Changing a two-helix minibinder against a Paracoccaceae DUF6455 protein

A tyrosine with a tryptophan on either side of the binding patch marked this largely helical site on the target, a DUF6455 domain-containing protein from Paracoccaceae. Every structure and binding effect described here came from computational prediction, with nothing measured.

Target sequence: MTCHPPKPLGDATTHYWLVQDMARAAGVDLAAEVESGNLTTENWSNMVQRCRGCAWERDGGCSRWMAAQETDDPIDVPSLCENVETFAKLRMPAAE

Starting binder: MKKLTKRERKKKRIKAFIKLAWKLFSEEIAEILETGESSEEQEKKFEEIIKEFKEIVKRILKL

Predicted complex (target, then binder):
């Protein structure tokens, strides 16, 4: 039948900041994670590229969800986020 | 462990953000060469990407 059509990627600027906004919601400081060695700049850029392909945000879903949050306390990243597994890993404390 | 001032820690954070932004936008610039577009269209895309990068850096400097 048909091969999959390519889907347009989201704007790099928009998703650069969406990843930062989600990190704050999750209580993750991405710059600090890079400094501590838990994250590389390449890993961070991959997070942005995954976010650009996110179907949830294609209709503004991630942005609306994030705007609806009324607390400054860290929250669990929704499974709809393409980076949910990465944020879960970064939130885990290092092995003792 | 070194004792970093608040200002020094902020500089490190800003550098990390700028390094990421540059990695992303330099890759977009390189991808322009892979299009079949005219050089005029490629130049317009380059100018747009540079404008976006400038805006990101301005916001990063305010962090």
């Amino acid at each position: 039948m048909t091969c999959h059509p390519p889907k347009p990627l989201g704007d790099a600027t928009t998703h650069y900041w969406l990843v930062q906004d989600m990190a704050r919601a999750a209580g993750v400081d991405l710059a600090a994670e890079v400094e501590s060695g838990n994250l590389t700049t390449e890993n961070w850029s991959n997070m942005v590229q995954r976010c650009r392909g996110c179907a949830w945000e294609r209709d503004g879903g991630c942005s609306r969800w994030m705007a609806a949050q009324e607390t400054d306390d860290p929250i669990d990243v929704p499974s709809l986020c393409e980076n949910v597994e990465t944020f879960a890993k970064l939130r885990m404390p290092a092995a003792e | 462990m070194k004792k970093l001032t608040k200002r020094e820690r902020k500089k490190k954070r800003i550098k990390a953000f700028i390094k990421l932004a540059w990695k992303l936008f330099s890759e977009e610039i390189a991808e322009i060469l892979e299009t079949g577009e005219s050089s005029e269209e490629q130049e317009k895309k380059f100018e747009e990407i540079i404008k976006e990068f400038k805006e990101i850096v301005k916001r990063i400097l305010k962090l």

That tyrosine, target Tyr16, met both binder helices. The first helix also lay against target Thr41, Trp44, Ser45 and Val48 and reached Arg52, while the second covered target Thr13 and Trp17. All changes below were made in the binder.

The first design, L20V, was predicted to boost binding and became the current lead. In the middle of the first helix, valine touched the same target residues as leucine had: Tyr16, Thr41, Trp44 and Ser45. The shorter side chain may have fitted more comfortably among them, though the contacts alone did not explain the gain.

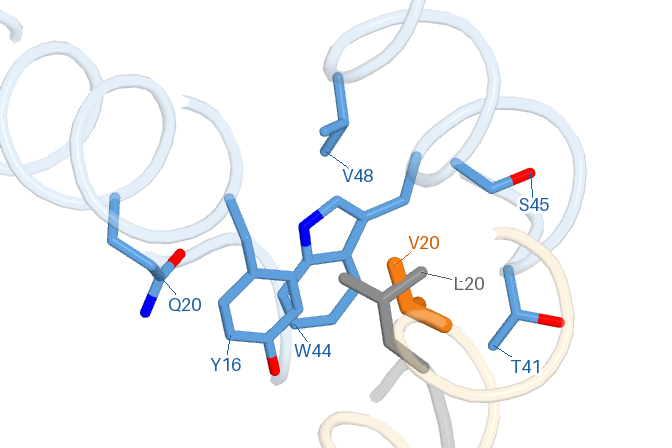
L20V, with the old side chain in gray, the new one in orange, and target residues including Tyr16, Thr41, Trp44 and Ser45 in blue. Only one of the repeated predictions is pictured each time, with dashes for its possible hydrogen bonds; the text follows the consensus of the predictions, so the two can differ.

L24K/F25I came out behind in the prediction and was dropped. Binder Leu24 had rested against target Ala12, Val48 and Gln49. Lysine kept Val48 and hydrogen-bonded to Gln49, but brought a positive charge close to target Arg52. Next door, isoleucine lost the phenylalanine's contact with target Ala12. Either repulsion or lost packing could have been responsible.

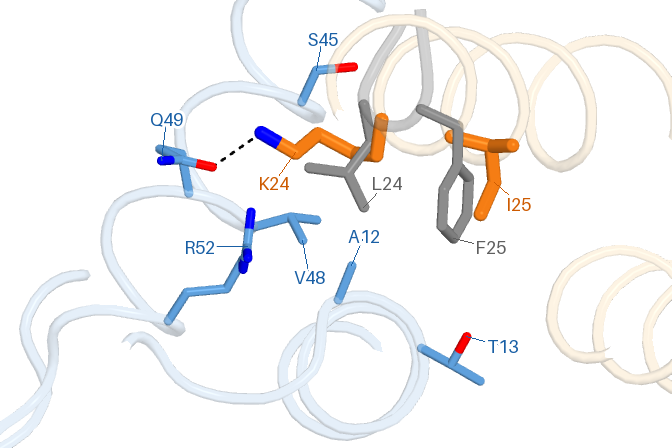
L24K/F25I near target Ala12, Val48, Gln49 and Arg52.

R13V/K23T/I56Y was predicted to diminish binding sharply. In the current lead, binder Arg13 formed a salt bridge with target Asp29, Lys23 lay along target Thr41, Glu42 and Ser45, and Ile56 met target Thr13 and Tyr16. The variant could not be placed reliably on the target, so its contacts offered no explanation, and it was discarded.

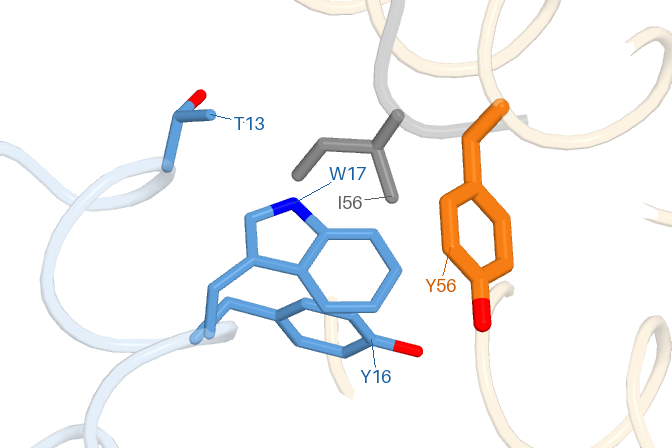
I56Y, overlaid on the earlier design's pose, with target Thr13, Tyr16 and Trp17.

A16Y/F17K/L24F, all in the first helix, was predicted to be deleterious and was not kept. The new tyrosine reached target Val34 and Thr41, and Phe24 traded target Gln49 for Tyr16. Lys17 retained a backbone hydrogen bond to target Tyr16 and contact with Trp44, but lost Gln20 and Ala31. That loss or the added aromatic bulk might have accounted for the result.

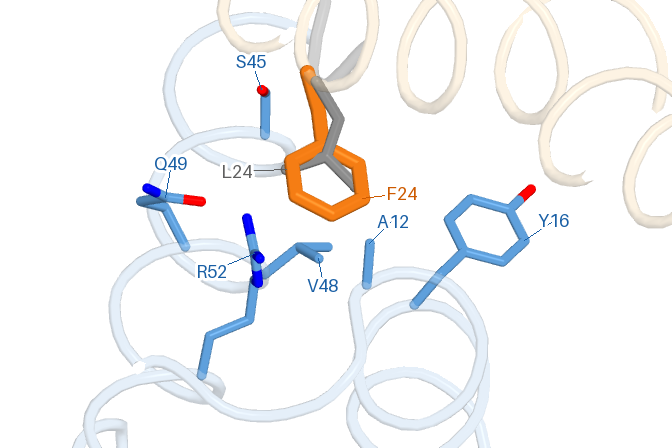
L24F among target Ala12, Tyr16, Val48 and Gln49.

With K19E/E52D/L63Q, the design came out ahead in the prediction, and all three changes were carried forward. Binder Glu19 added a hydrogen bond to target Thr41, which lysine had only touched. Asp52, in the second helix, remained near the like charge of target Asp11, and the terminal Gln63 gave up leucine's contact with target Trp17. The hydrogen bond may have helped, but it was not tested alone and did not persist in later models.

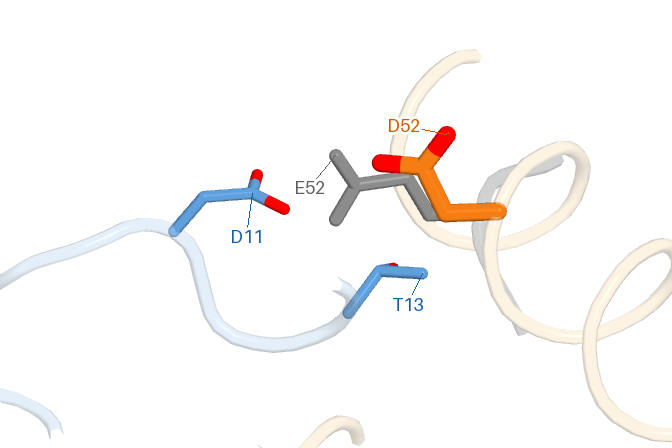
E52D beside target Asp11 and Thr13.

K3N/F17Q/K23I was predicted to be beneficial and took over as the current lead. Binder Gln17 lost target Ala31 but kept Trp44 and the backbone hydrogen bond to Tyr16. It also hydrogen-bonded to target Gln20, a partner that plausibly suited an amide better than a phenyl ring. Ile23 stayed against target Thr41 and Ser45 while leaving Glu42, and position 3 made no lasting contact. The individual contributions could not be separated.

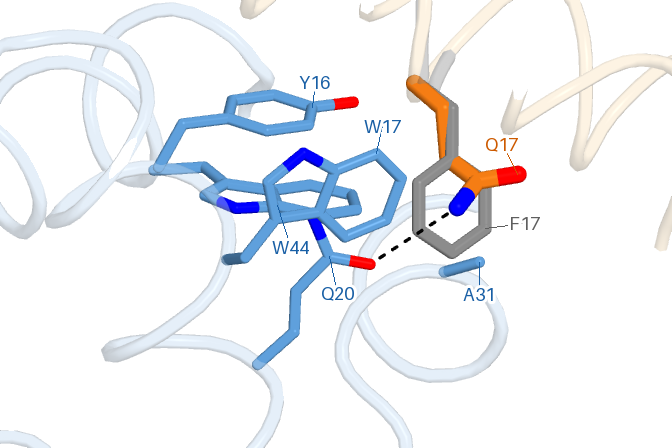
F17Q with target Tyr16, Gln20, Ala31 and Trp44.

V20A/E28Q was predicted to diminish binding, so the current lead stood. Of the valine's target partners, alanine kept only Trp44. Farther along the helix, Gln28 gave up the salt bridge to target Arg52 and merely grazed it and Ala12. Binder Leu24 also slipped away from target Tyr16 and Ser45. An underfilled center was a plausible cause, possibly compounded by the lost charge pair.

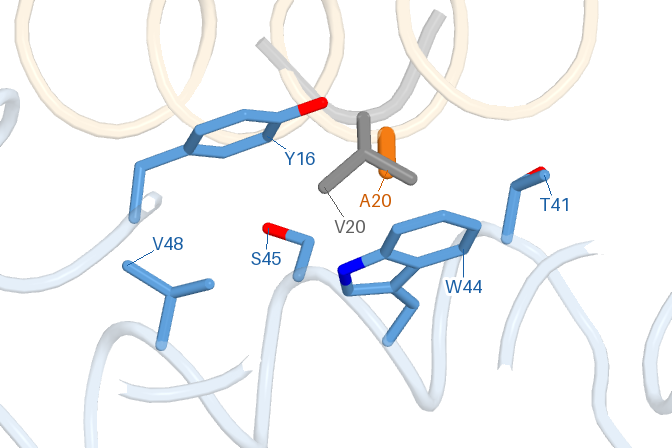
V20A amid target Tyr16, Thr41, Trp44 and Ser45.

K2N/A16I was predicted to be neutral and was not adopted. Binder Ala16 had only brushed target Thr41 and Trp44, whereas isoleucine reached Val34, Glu35 and Trp44. Meanwhile binder Gln17 lost target Trp44 and binder Leu24 shifted partners, so gains and losses may have canceled. Position 2, near the chain's start, went from marginal contact to nothing consistent.

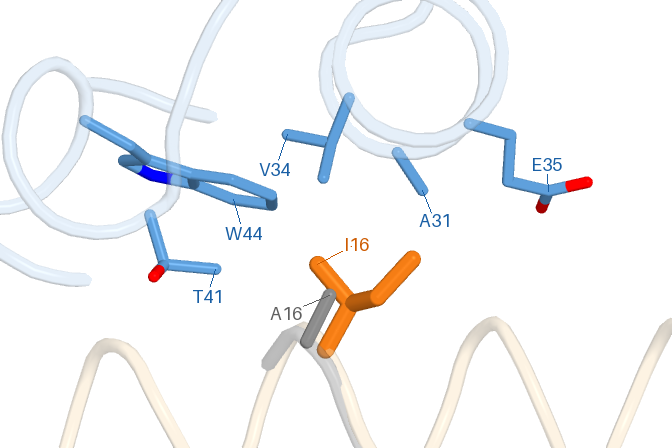
A16I facing target Val34, Glu35, Thr41 and Trp44.

L24A/E28Q/I60L came out about level in the prediction, leaving the current lead in place. Ala24 kept only target Val48, and Leu60 only skimmed target Tyr16 and Trp17. Gln28 again lost the salt bridge, but this time settled against target Asp11, Ala12 and Arg52 and hydrogen-bonded to the Ala12 backbone. Binder Glu31 took over the pairing with Arg52, which may have offset the losses.

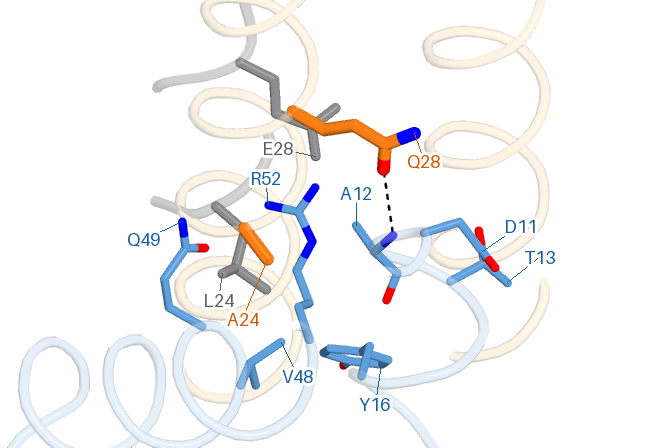
L24A/E28Q with target Asp11, Ala12, Val48 and Arg52.

A21V/I60W fell far behind in the prediction and was discarded. Position 21 still touched target Tyr16, while Trp60 exchanged isoleucine's contact with target Trp17 for a hydrogen bond to Tyr16. Binder Gln17 lost its hold on target Tyr16, Gln20 and Trp44, although new polar contacts appeared elsewhere. Extra bulk from both helices probably crowded the target tyrosine and disturbed its surroundings.

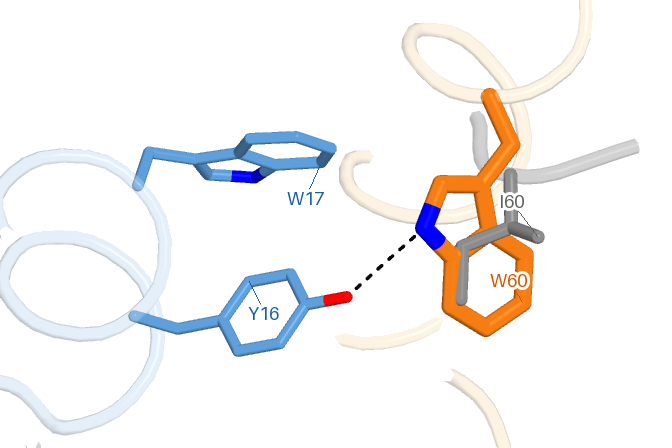
I60W next to target Tyr16 and Trp17.

A21S/I23R/F25L was predicted to be deleterious and was set aside. Ser21 still met target Tyr16, Arg23 swapped target Thr41 for Glu42, and Leu25 lost the phenylalanine's contact with target Ala12. A hydroxyl beside the tyrosine ring or the shorter reach at position 25 could have been costly, and placing arginine near a glutamate did not rescue the design.

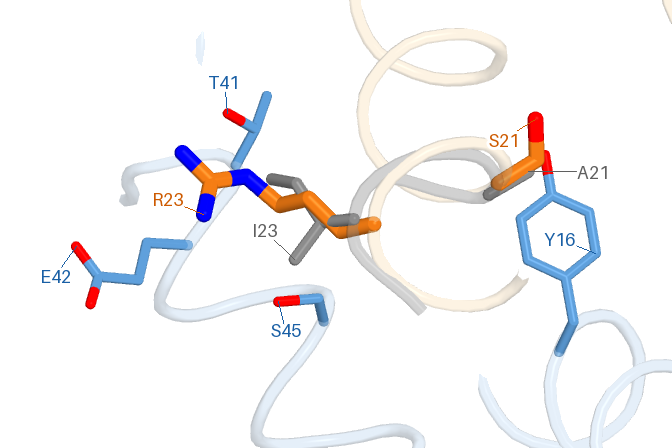
A21S/I23R with target Tyr16, Thr41, Glu42 and Ser45.

R9Y/V20D was predicted to diminish binding greatly and went no further. Binder Tyr9 made a hydrogen bond to target Asp29, where arginine had only grazed Glu35. Asp20 lost target Thr41 but hydrogen-bonded to Trp44 and the Ser45 backbone. Stripping water from a carboxylate is expensive, and in this aromatic surrounding the new bonds probably failed to repay that cost.

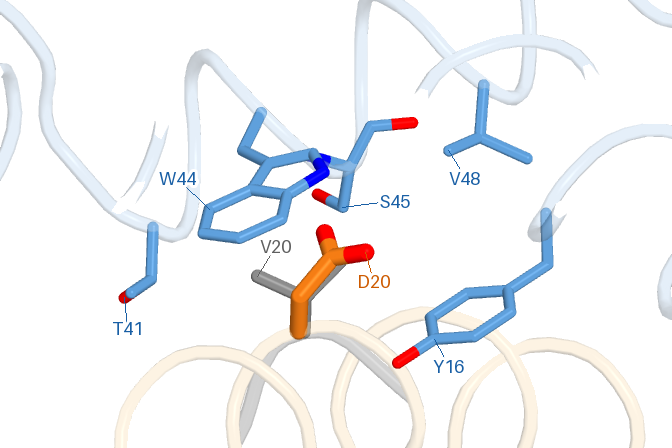
V20D among target Tyr16, Thr41, Trp44 and Ser45.

M1Q/I56V was predicted to boost binding and became the current lead. Position 1 had no stable partner before or after, and Val56 kept isoleucine's contacts with target Thr13, Tyr16 and Trp17. Elsewhere, binder Ile60 gained target Tyr16, Glu27 hydrogen-bonded to target Gln49, and Leu24 traded target Ser45 for Ala12. The smaller side chain may have let the helices settle better, though it was not tested alone.

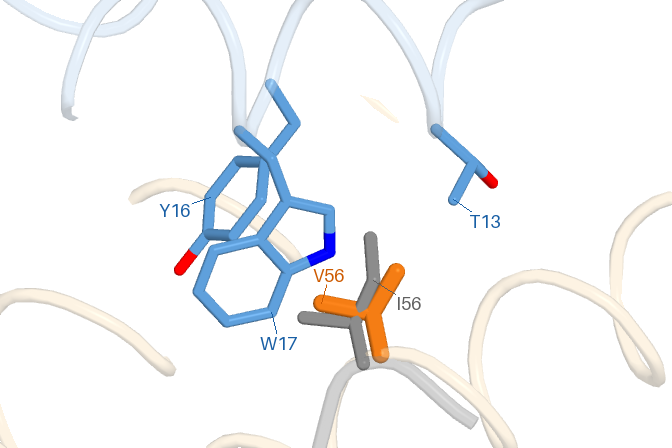
I56V against target Thr13, Tyr16 and Trp17.

For K12R/A16I/F46V the predicted effect was neutral, and nothing was carried forward. Arg12 loosened lysine's contact with target Glu35, and position 46 in the second helix remained without a partner. Ile16 reached target Val34 and Trp44, and once more binder Gln17 lost Trp44, suggesting that these neighbors competed for the same ring.

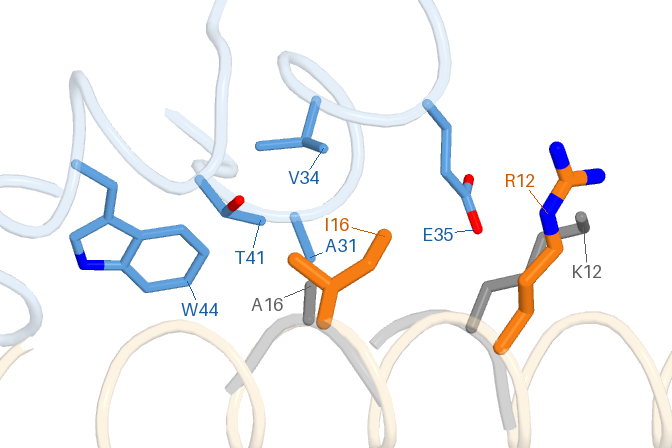
K12R/A16I near target Val34, Glu35 and Trp44.

R13L/E28H/R59K came out behind the current lead in the prediction and was dropped. Leu13 still touched target Ala31, and Lys59 still lay against target Trp17. His28, however, lost the salt bridge to target Arg52, and the links from binder Glu27 to target Gln49 and binder Ile60 to target Tyr16 disappeared. Losing the charge pair without a replacement was a likely contributor.

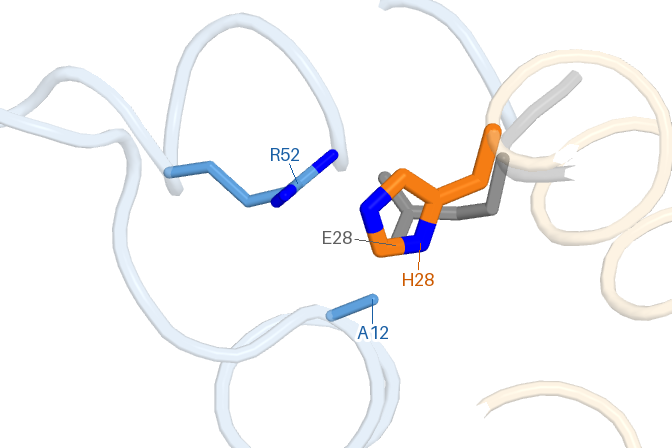
E28H beside target Ala12 and Arg52.

E19D/R59F/I60Y was predicted to be strongly deleterious and was rejected. Asp19 stayed on target Thr41 and Phe59 on target Trp17. Tyr60 kept isoleucine's partners and added hydrogen bonds to target Tyr16 and Gln20, but binder Val56 lost target Thr13 and binder Lys12 lost target Glu35. As with tryptophan, a large ring at position 60 may have shifted the binder despite making bonds of its own.

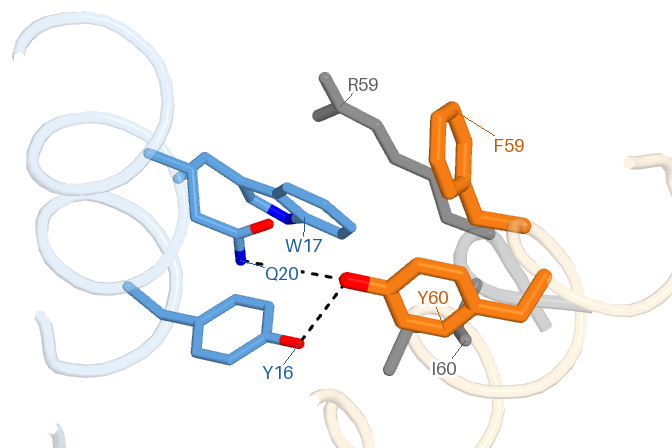
R59F/I60Y with target Tyr16, Trp17 and Gln20.

The best design overall was the one produced by M1Q/I56V, which carried M1Q/K3N/F17Q/K19E/L20V/K23I/E52D/I56V/L63Q in total. It came out far ahead of the starting binder in the prediction, with a confidently modelled interface.

Final binder: QKNLTKRERKKKRIKAQIEVAWILFSEEIAEILETGESSEEQEKKFEEIIKDFKEVVKRILKQ

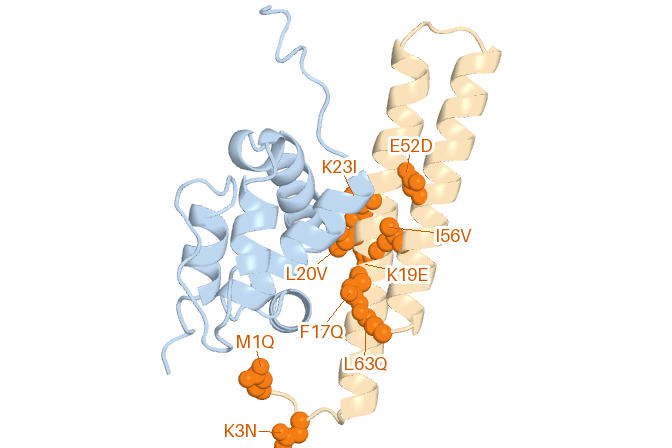
The whole final complex, with the target in pale blue, the binder in pale orange and side chains that differ from the start as orange spheres.

For this target, the predictions favored compact nonpolar side chains around Tyr16 and the two tryptophans. The clearest case was binder position 20, where valine beat leucine on its own, and designs with alanine or aspartate fell behind. Ala21, Val56 and Ile60 fitted the same pattern, although that evidence came from combined changes. Leu24 and Phe25 extended the nonpolar surface toward target Val48 and Ala12, with alanine tolerated at 24 in one combination.

Around that center, the predictions favored matched polar partners: glutamine at binder position 17 for target Gln20, and an acidic side chain for target Arg52, supplied by Glu28 or, in one design, Glu31. They argued against large aromatics at binder positions 56 and 60, a buried charge at 20, a positive charge at 24 beside target Arg52, and smaller replacements for Phe25. Extra hydrogen bonds were no guarantee of better predicted binding when the central packing was disturbed.